Side chains at the interface of a minibinder and a STAS/SEC14 domain protein

The target, from a Flavobacteriaceae STAS/SEC14 domain-containing protein: MPYTLDHRVLPKYLEVHIKGNIVPGKELKEAMERWSEVAQLCKVKERNLILVFMDLEGRHSTSSKFNLVDTASTYGWQPDYKLSIVVKNEEQYQHLSFTETVMNNLGYEMKLFLSKREAKKWLFD

The starting minibinder, 67 residues long: VSPPVREARRLIRAAKPKIADIERRIAEARARGGGAGRRTLERLERELSSFVRALEAQLREFHRRNQ

Here is the predicted structure of the unmutated complex.
């Protein structure tokens, strides 16, 4: 498996840790699989506040980003999910900033942070 | 679905074929290699970056106006 996904179910939110590599040629398929897994956890565990620690090496193509966001409802992503993502550095932040913009325009609540503290503060605001 | 969200989805979907075409041409230039391949790759990567930045600016303005 090119990445690992671990989670904890907490009283107010779902905590997710994603670590690994983006595999060229599989980036969209694997992204859909991991966000579908998160969505299923949200449904089963009855949580709609999600804190994700994202540590993936590699880059998504622009086409993959668009397709991922445009098809979010097909893998179970709901408009009432609030997604707070902690990235490891500024490079990762800049790489994902376009995805944040598109998700927000489509009515999904998502925001990127470099700090766990700020990510949690926004999530519970 | 609200009218602002519907319009944003239209913009994103309209952009997808152009993005896919540029990225296909990037992949072809990368596979070709050499000096001509490298020059074509650099031009296409600038074209992609410019298009994405313009689209992001448009979406940010649209989102701001519909807050």
């Amino acid at each position: 498996m090119p990445y690992t996904l671990d989670h904890r179910v907490l009283p107010k939110y779902l905590e997710v840790h994603i670590k690994g590599n983006i595999v060229p040629g599989k980036e969209l398929k694997e992204a859909m699989e991991r966000w579908s897994e998160v969505a299923q956890l949200c449904k089963v565990k009855e949580r709609n506040l999600i804190l994700v620690f994202m540590d993936l090496e590699g880059r998504h193509s622009t086409s993959s980003k668009f397709n991922l966001v445009d098809t979010a409802s097909t893998y179970g992503w709901q408009p009432d999910y609030k997604l707070s993502i902690v990235v490891k550095n500024e490079e990762q932040y800049q790489h994902l900033s376009f995805t944040e913009t598109v998700m927000n325009n489509l009515g999904y609540e998502m925001k990127l942070f470099l700090s766990k503290r700020e990510a949690k503060k926004w999530l519970f605001d | 679905v609200s009218p602002p969200v519907r319009e944003a989805r239209r913009l994103i979907r309209a952009a997808k074929p152009k993005i896919a075409d540029i990225e296909r041409r990037i992949a072809e230039a990368r596979a070709r290699g050499g000096g001509a391949g490298r020059r074509t790759l650099e031009r296409l990567e600038r074209e992609l970056s410019s298009f994405v930045r313009a689209l992001e600016a448009q979406l940010r303005e649209f989102h701001r106006r519909n807050q």

The site spanned two mostly helical stretches of the target. One carried Thr62, Ser63, Phe66, Asn67 and Asp70, and the other Ser97, Phe98, Thr101, Val102, Asn104, Asn105 and Leu106. Together they offered hydrophobic side chains to cover, hydroxyls and amides for hydrogen bonding, and a carboxylate. The binder's first helix contacted both stretches, while its second lay mainly against the latter.

All structures, and the effects of all substitutions, were computed rather than measured. Each mutant was built on and compared with the parent, meaning the best design up to that point.

In terms of binding the target, V5I+I19W was predicted to be far inferior to the parent. In the binder's first helix, Val5 had rested on target Leu106, and Ile19 on target Thr62, Ser63 and Phe66. The mutant could not be placed reliably on the target, so there were no new contacts to show which substitution mattered.

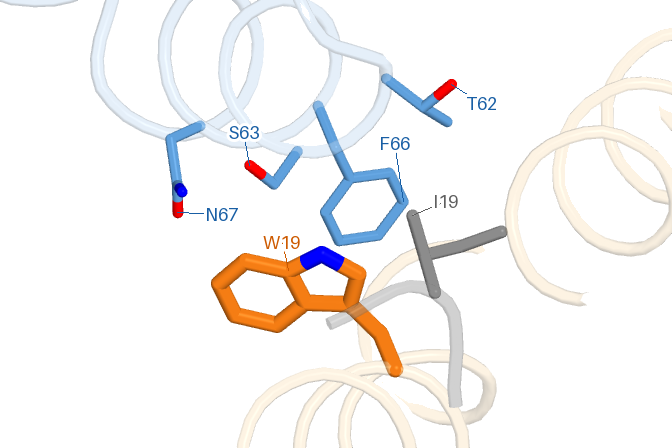
I19W beside target Thr62, Ser63, Phe66 and Asn67, with the old side chain gray, the new one orange and target residues blue. Throughout, dashed lines are the polar contacts of just the one model drawn; the discussion ignores those that don't recur across predictions.

The V52F+F62S mutant was expected to bind much less tightly than the parent. In the binder's second helix, Phe52 reached target Thr62 and Phe66 as well as valine's partner Phe98, while Ser62 gave up a faint contact with target Asn105. Binder Arg9 and Arg13 both lost their salt bridges to target Asp70, which may have outweighed the added packing.

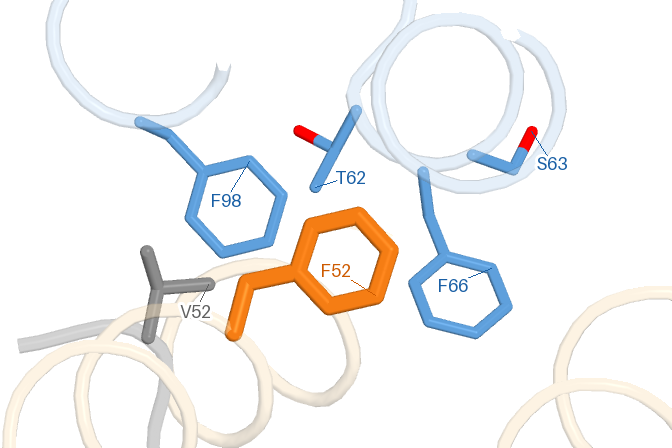
V52F with target Thr62, Ser63, Phe66 and Phe98.

E56S was modelled as about as good a binder as the parent. Serine at this second-helix position still touched target Phe98 but lost glutamate's packing and hydrogen bond with target Thr101. That bond seemed dispensable here, perhaps because binder Arg60 also bonded to the threonine.

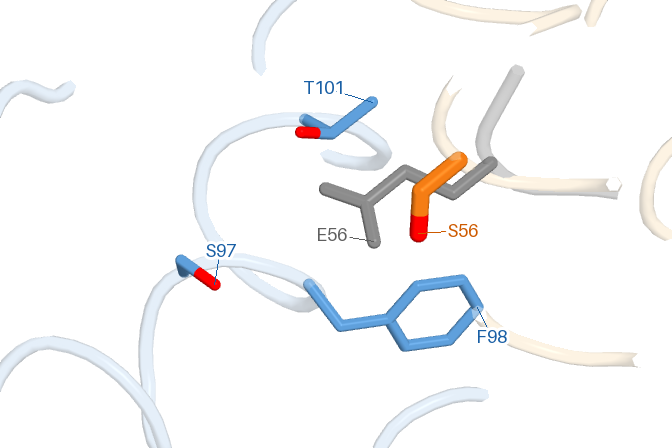
E56S with target Ser97, Phe98 and Thr101.

With the parent as the baseline, V5I left predicted affinity about level. Isoleucine kept the contact with target Leu106 and added Gly107, while binder Arg9 lost its salt bridge to target Asp70. The earlier setback with V5I+I19W therefore probably arose from the tryptophan or from the combination.

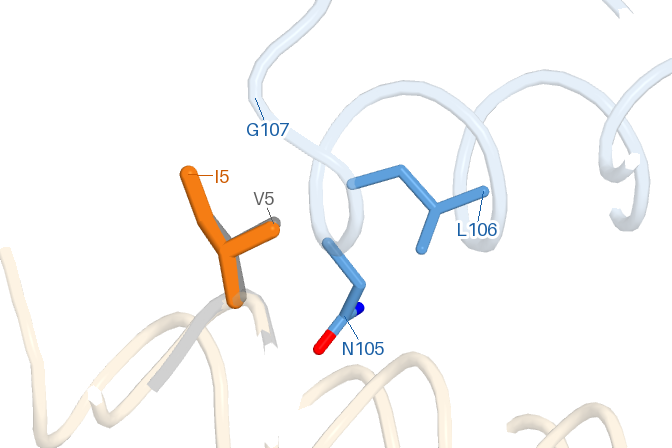
V5I near target Asn105, Leu106 and Gly107.

R9W made the binder far inferior to the parent in predicted binding. Tryptophan in the first helix still lay against target Leu106, but could only pack against target Asp70, where arginine had formed a salt bridge. Binder Arg13 also lost its packing there. A bulky, neutral ring was probably a poor partner for the carboxylate from this position.

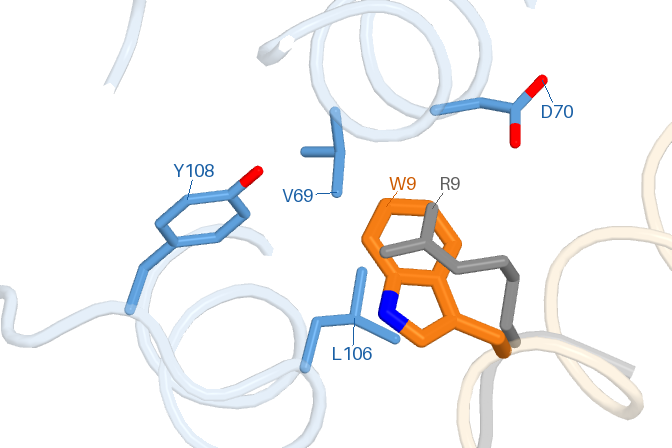
R9W with target Val69, Asp70, Leu106 and Tyr108.

Taken alone, I19V was predicted to bind more tightly, and it became the parent. Valine, one carbon smaller, touched the same target residues, Thr62, Ser63 and Phe66. Binder Leu48 gained a contact with target Thr62 and binder Glu56 a hydrogen bond to target Ser97, although binder Ile12 left target Leu106. The helices may have settled more favorably around the valine.

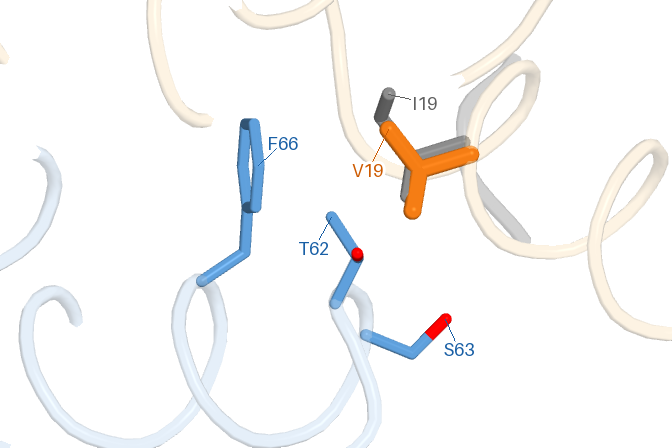
I19V against target Thr62, Ser63 and Phe66.

L48F+H63R was computed to be a much worse binder than this parent. In the binder's second helix, Phe48 kept leucine's contact with target Thr62, and Arg63 kept histidine's contact with target Asn104 while adding a hydrogen bond to its backbone. Binder Glu23, however, lost a hydrogen bond to target Ser63. That loss may have contributed, but the contacts hardly explained so large a drop.

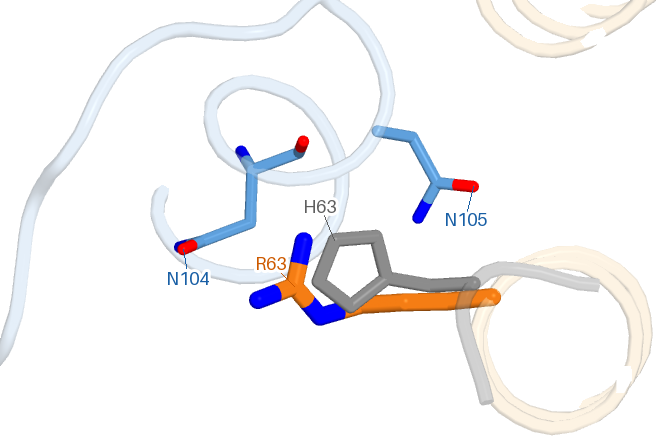
H63R beside target Asn104 and Asn105.

Relative to the parent, K16W+L55T lowered predicted affinity. Lys16, in the binder's first helix, had made a hydrogen bond to target Asn67 and a salt bridge to Asp70, whereas tryptophan merely lay against target Phe66 and Asn67. In the second helix, the smaller Thr55 kept target Phe98 but lost Phe66. Either the missing polar bonds or the thinner hydrophobic cover could have been responsible.

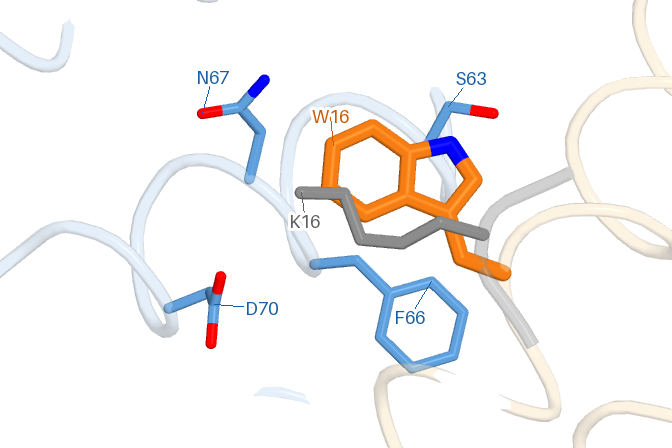
K16W with target Ser63, Phe66, Asn67 and Asp70.

In modelled binding, E56S+R60Q was inferior to the parent. Binder Glu56 had donated packing to target Thr101 and bonded to both it and Ser97, and binder Arg60, one turn along, had also bonded to Thr101. Serine and glutamine kept none of these hydrogen bonds. Since E56S had been tolerated in an earlier parent, this patch may have needed at least one bonding partner, though R60Q was not tested separately.

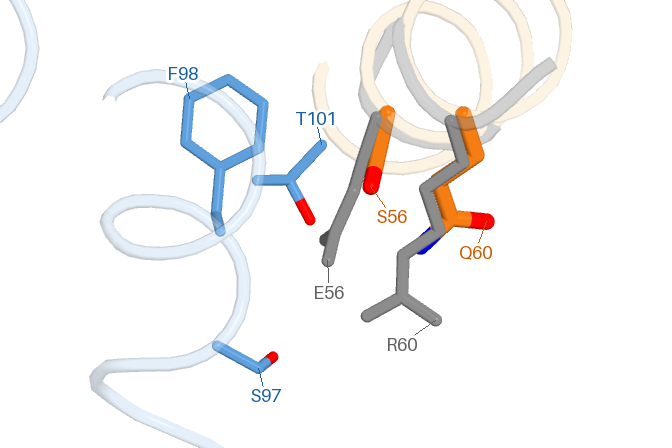
E56S+R60Q with target Ser97, Phe98 and Thr101.

The A8I+E23R mutant was expected to hold the target far less tightly than the parent, and its placement was uncertain. In the binder's first helix, Ala8 had sat against target Asn105, and Glu23 had bonded to the backbone of target Thr62 and Ser63. Arginine cannot accept hydrogen bonds as a carboxylate does, and isoleucine needs more room than alanine, so either could have disrupted the fit.

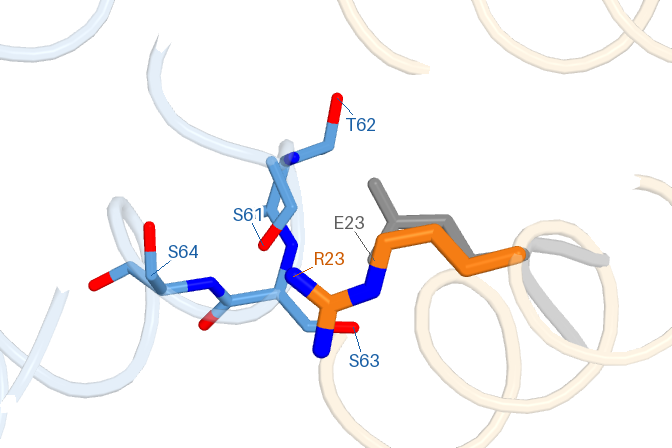
E23R, laid onto the parent's pose, near target Ser61, Thr62, Ser63 and Ser64.

I12A+K16R was predicted to be a much worse binder than the parent, again without a dependable bound structure. Ile12, in the binder's first helix, had covered target Phe66 and Val102, and alanine would probably leave a gap. Arginine preserved the charge of binder Lys16 but not its shape, so it could not be excluded as a cause.

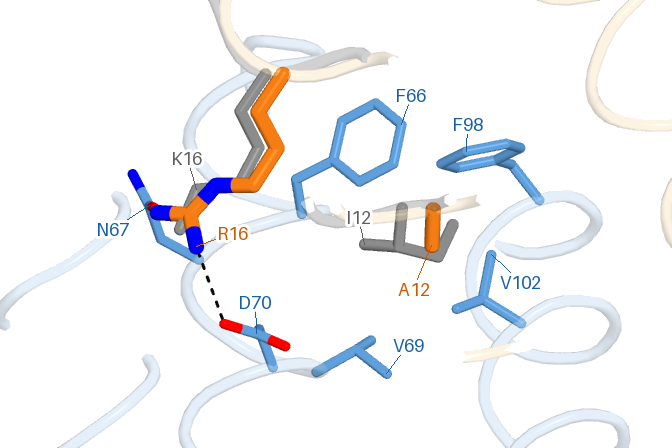
I12A+K16R with target Phe66, Asn67, Asp70, Phe98 and Val102.

F62L kept computed affinity near the parent's baseline. At this second-helix position, phenylalanine and leucine each only grazed target Asn105, so exchanging one hydrophobic side chain for the other apparently changed little.

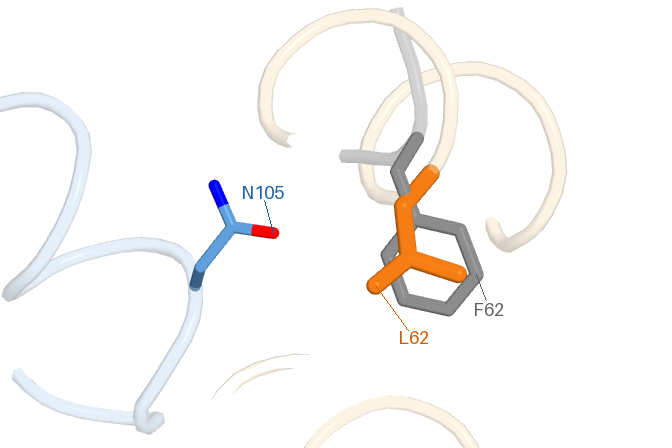
F62L near target Asn105.

For predicted binding, L41V+F62H was superior to the parent, and both substitutions were carried forward. Position 41 in the binder's second helix had no consistent target contact before or after, and binder His62 brushed target Asn105 as lightly as phenylalanine had. The contacts did not explain the gain or assign it to either substitution.

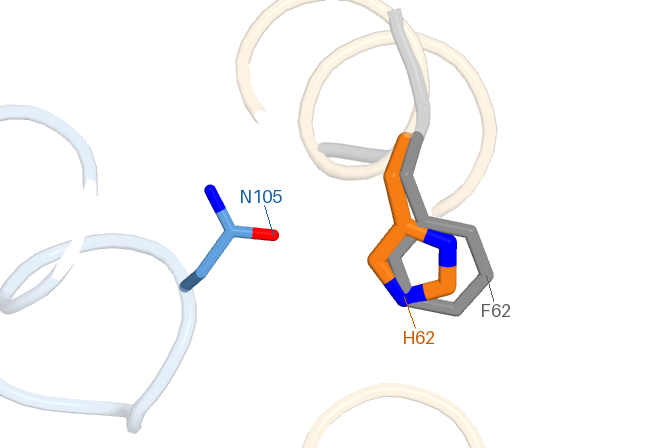
F62H near target Asn105.

The I12L+V19I mutant was modelled as binding less tightly than the new parent. Binder Leu12 added target Leu106 to its contacts with Phe66 and Val102, but binder Ile19 lacked valine's contact with target Ser63. Binder Arg9 and Arg13 also each lost an interaction with target Asp70. Even these conservative changes may have disturbed the seating of the first helix, in keeping with the earlier preference for valine over isoleucine at position 19.

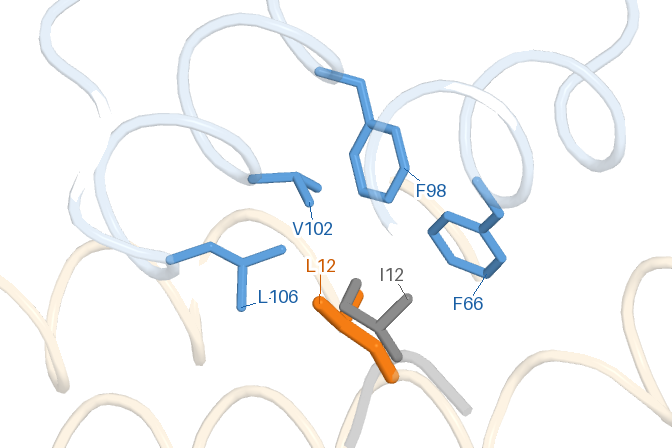
I12L with target Phe66, Phe98, Val102 and Leu106.

R13Y+V19W was computed to be a better binder and became the parent. In the binder's first helix, Tyr13 replaced arginine's salt bridge to target Asp70 with a hydrogen bond and added packing against target Phe66. Binder Trp19 kept target Thr62 and Phe66, reached Phe98 and formed a hydrogen bond to Ser63. Both rings paired a broad surface with a polar group, which may have offset losses such as the bond from binder Lys16 to target Asn67. Tryptophan had fared badly in V5I+I19W, so its value seemed to depend on the surrounding sequence.

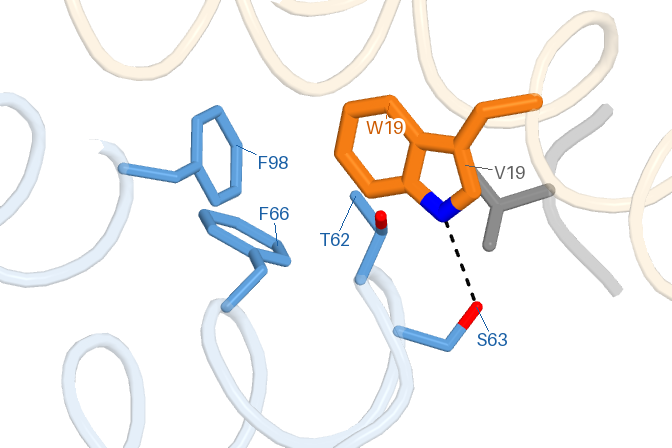
V19W with target Thr62, Ser63, Phe66 and Phe98.

Against this baseline, L48V left predicted affinity essentially unchanged, and leucine was retained. By now binder Leu48 only skimmed target Thr62, as did valine, so there was probably little packing to lose.

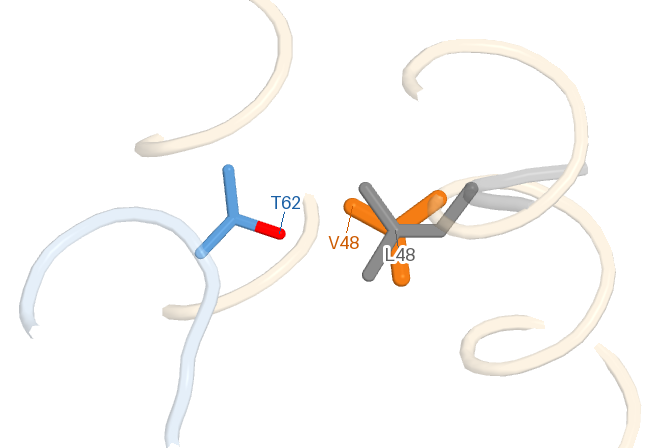
L48V near target Thr62.

H62F+H63R made the binder far inferior to the parent in expected binding. Binder position 62 remained a marginal contact for target Asn105, and binder Arg63 touched Asn105 as well as Asn104. Binder Arg60, however, lost its hydrogen bonds to target Ser97 and Thr101, a plausible cost. Both mutants containing H63R had fallen sharply, which cast suspicion on it without isolating it.

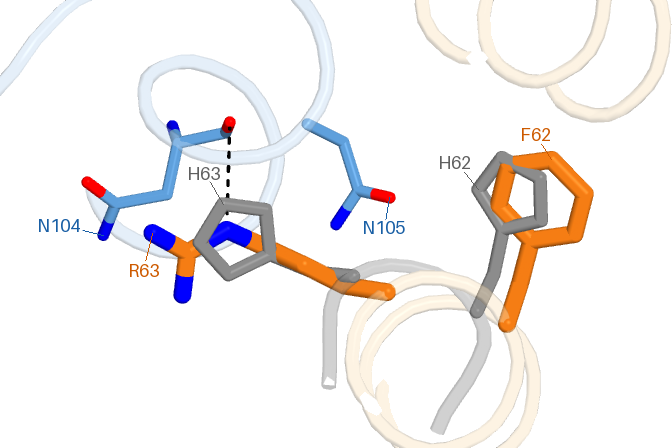
H62F+H63R beside target Asn104 and Asn105.

The R60I+H63F mutant was predicted to bind much less tightly than the parent. Binder Ile60 lay against target Phe98 and Thr101 without arginine's hydrogen bonds, and binder Phe63 met target Thr101 and Asn105 instead of Asn104. The binder shifted, and its Ala8, Arg9 and Ile12 lost target Asn105, Leu106 and Val102, respectively. New hydrophobic contacts on the second helix seemed to come at the first helix's expense.

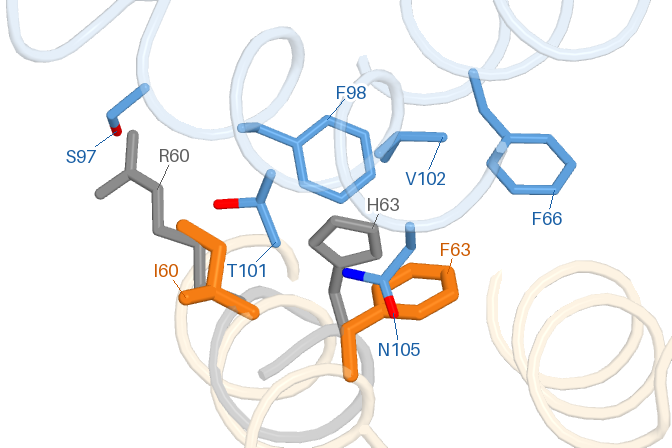
R60I+H63F, with the parent laid onto the new pose, near target Ser97, Phe98, Thr101 and Asn105.

L48F+L59V was modelled as a far worse binder than the parent, with no trustworthy placement on the target. Binder Leu48 had been peripheral, whereas Leu59, further along the second helix, had packed against target Thr101 and Asn105 and made a backbone hydrogen bond to the latter. Valine is shorter and less suited to a helix, so it may have weakened this contact, although the added bulk at position 48 could also have interfered.

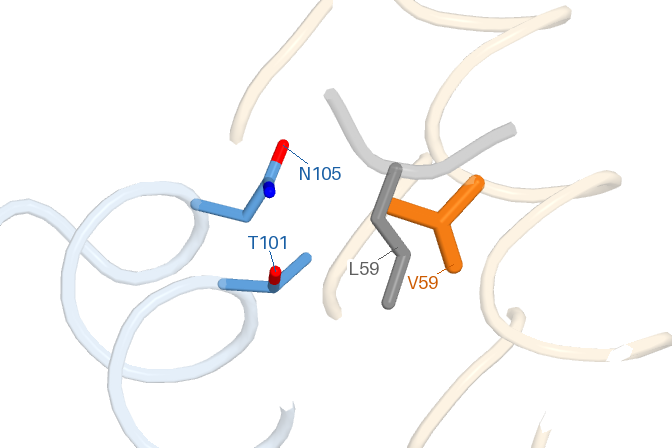
L59V with target Thr101 and Asn105.

The best design overall carried R13Y+I19W+L41V+F62H relative to the start and was predicted to bind far better, with a confidently modelled interface. Its sequence was: VSPPVREARRLIYAAKPKWADIERRIAEARARGGGAGRRTVERLERELSSFVRALEAQLREHHRRNQ

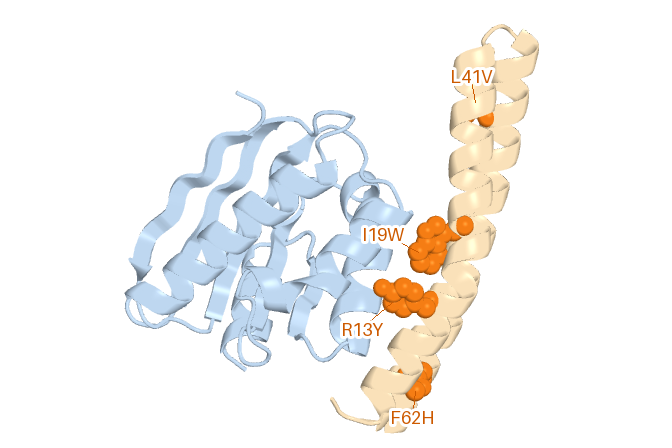
The final complex, with the target pale blue, the binder pale orange and side chains that differ from the start as orange spheres.

The predictions favored a binder that covered the target's Phe66, Phe98 and Val102 with hydrophobic side chains, supplied by binder Ile12, Val52 and Leu55 together with the aromatic pair Tyr13 and Trp19. That pair also bonded to target Asp70 and Ser63, and the evidence supported it only as a pair. Beside this core, binder Val5 met target Leu106, while a small Ala8 and a longer Leu59 met target Asn105.

The favored polar contacts were a positive binder Arg9 at target Asp70, an acidic binder Glu23 at the backbone of target Thr62 and Ser63, and long hydrogen-bonding side chains, binder Glu56 and Arg60, at target Ser97 and Thr101. The best design also retained Lys16 and His63, and carried Val41 and His62 for a joint benefit that its contacts left unexplained.

Modest aliphatic exchanges at binder positions 5 and 48 were tolerated. The predictions argued against tryptophan at position 9 and, from paired substitutions only, against phenylalanine at 48 or 52, arginine at 23 or 63, shorter side chains at 12, 55 or 59, and losing the hydrogen bonds of Arg60. Added packing tended to be favored only when the target's polar groups kept suitable partners.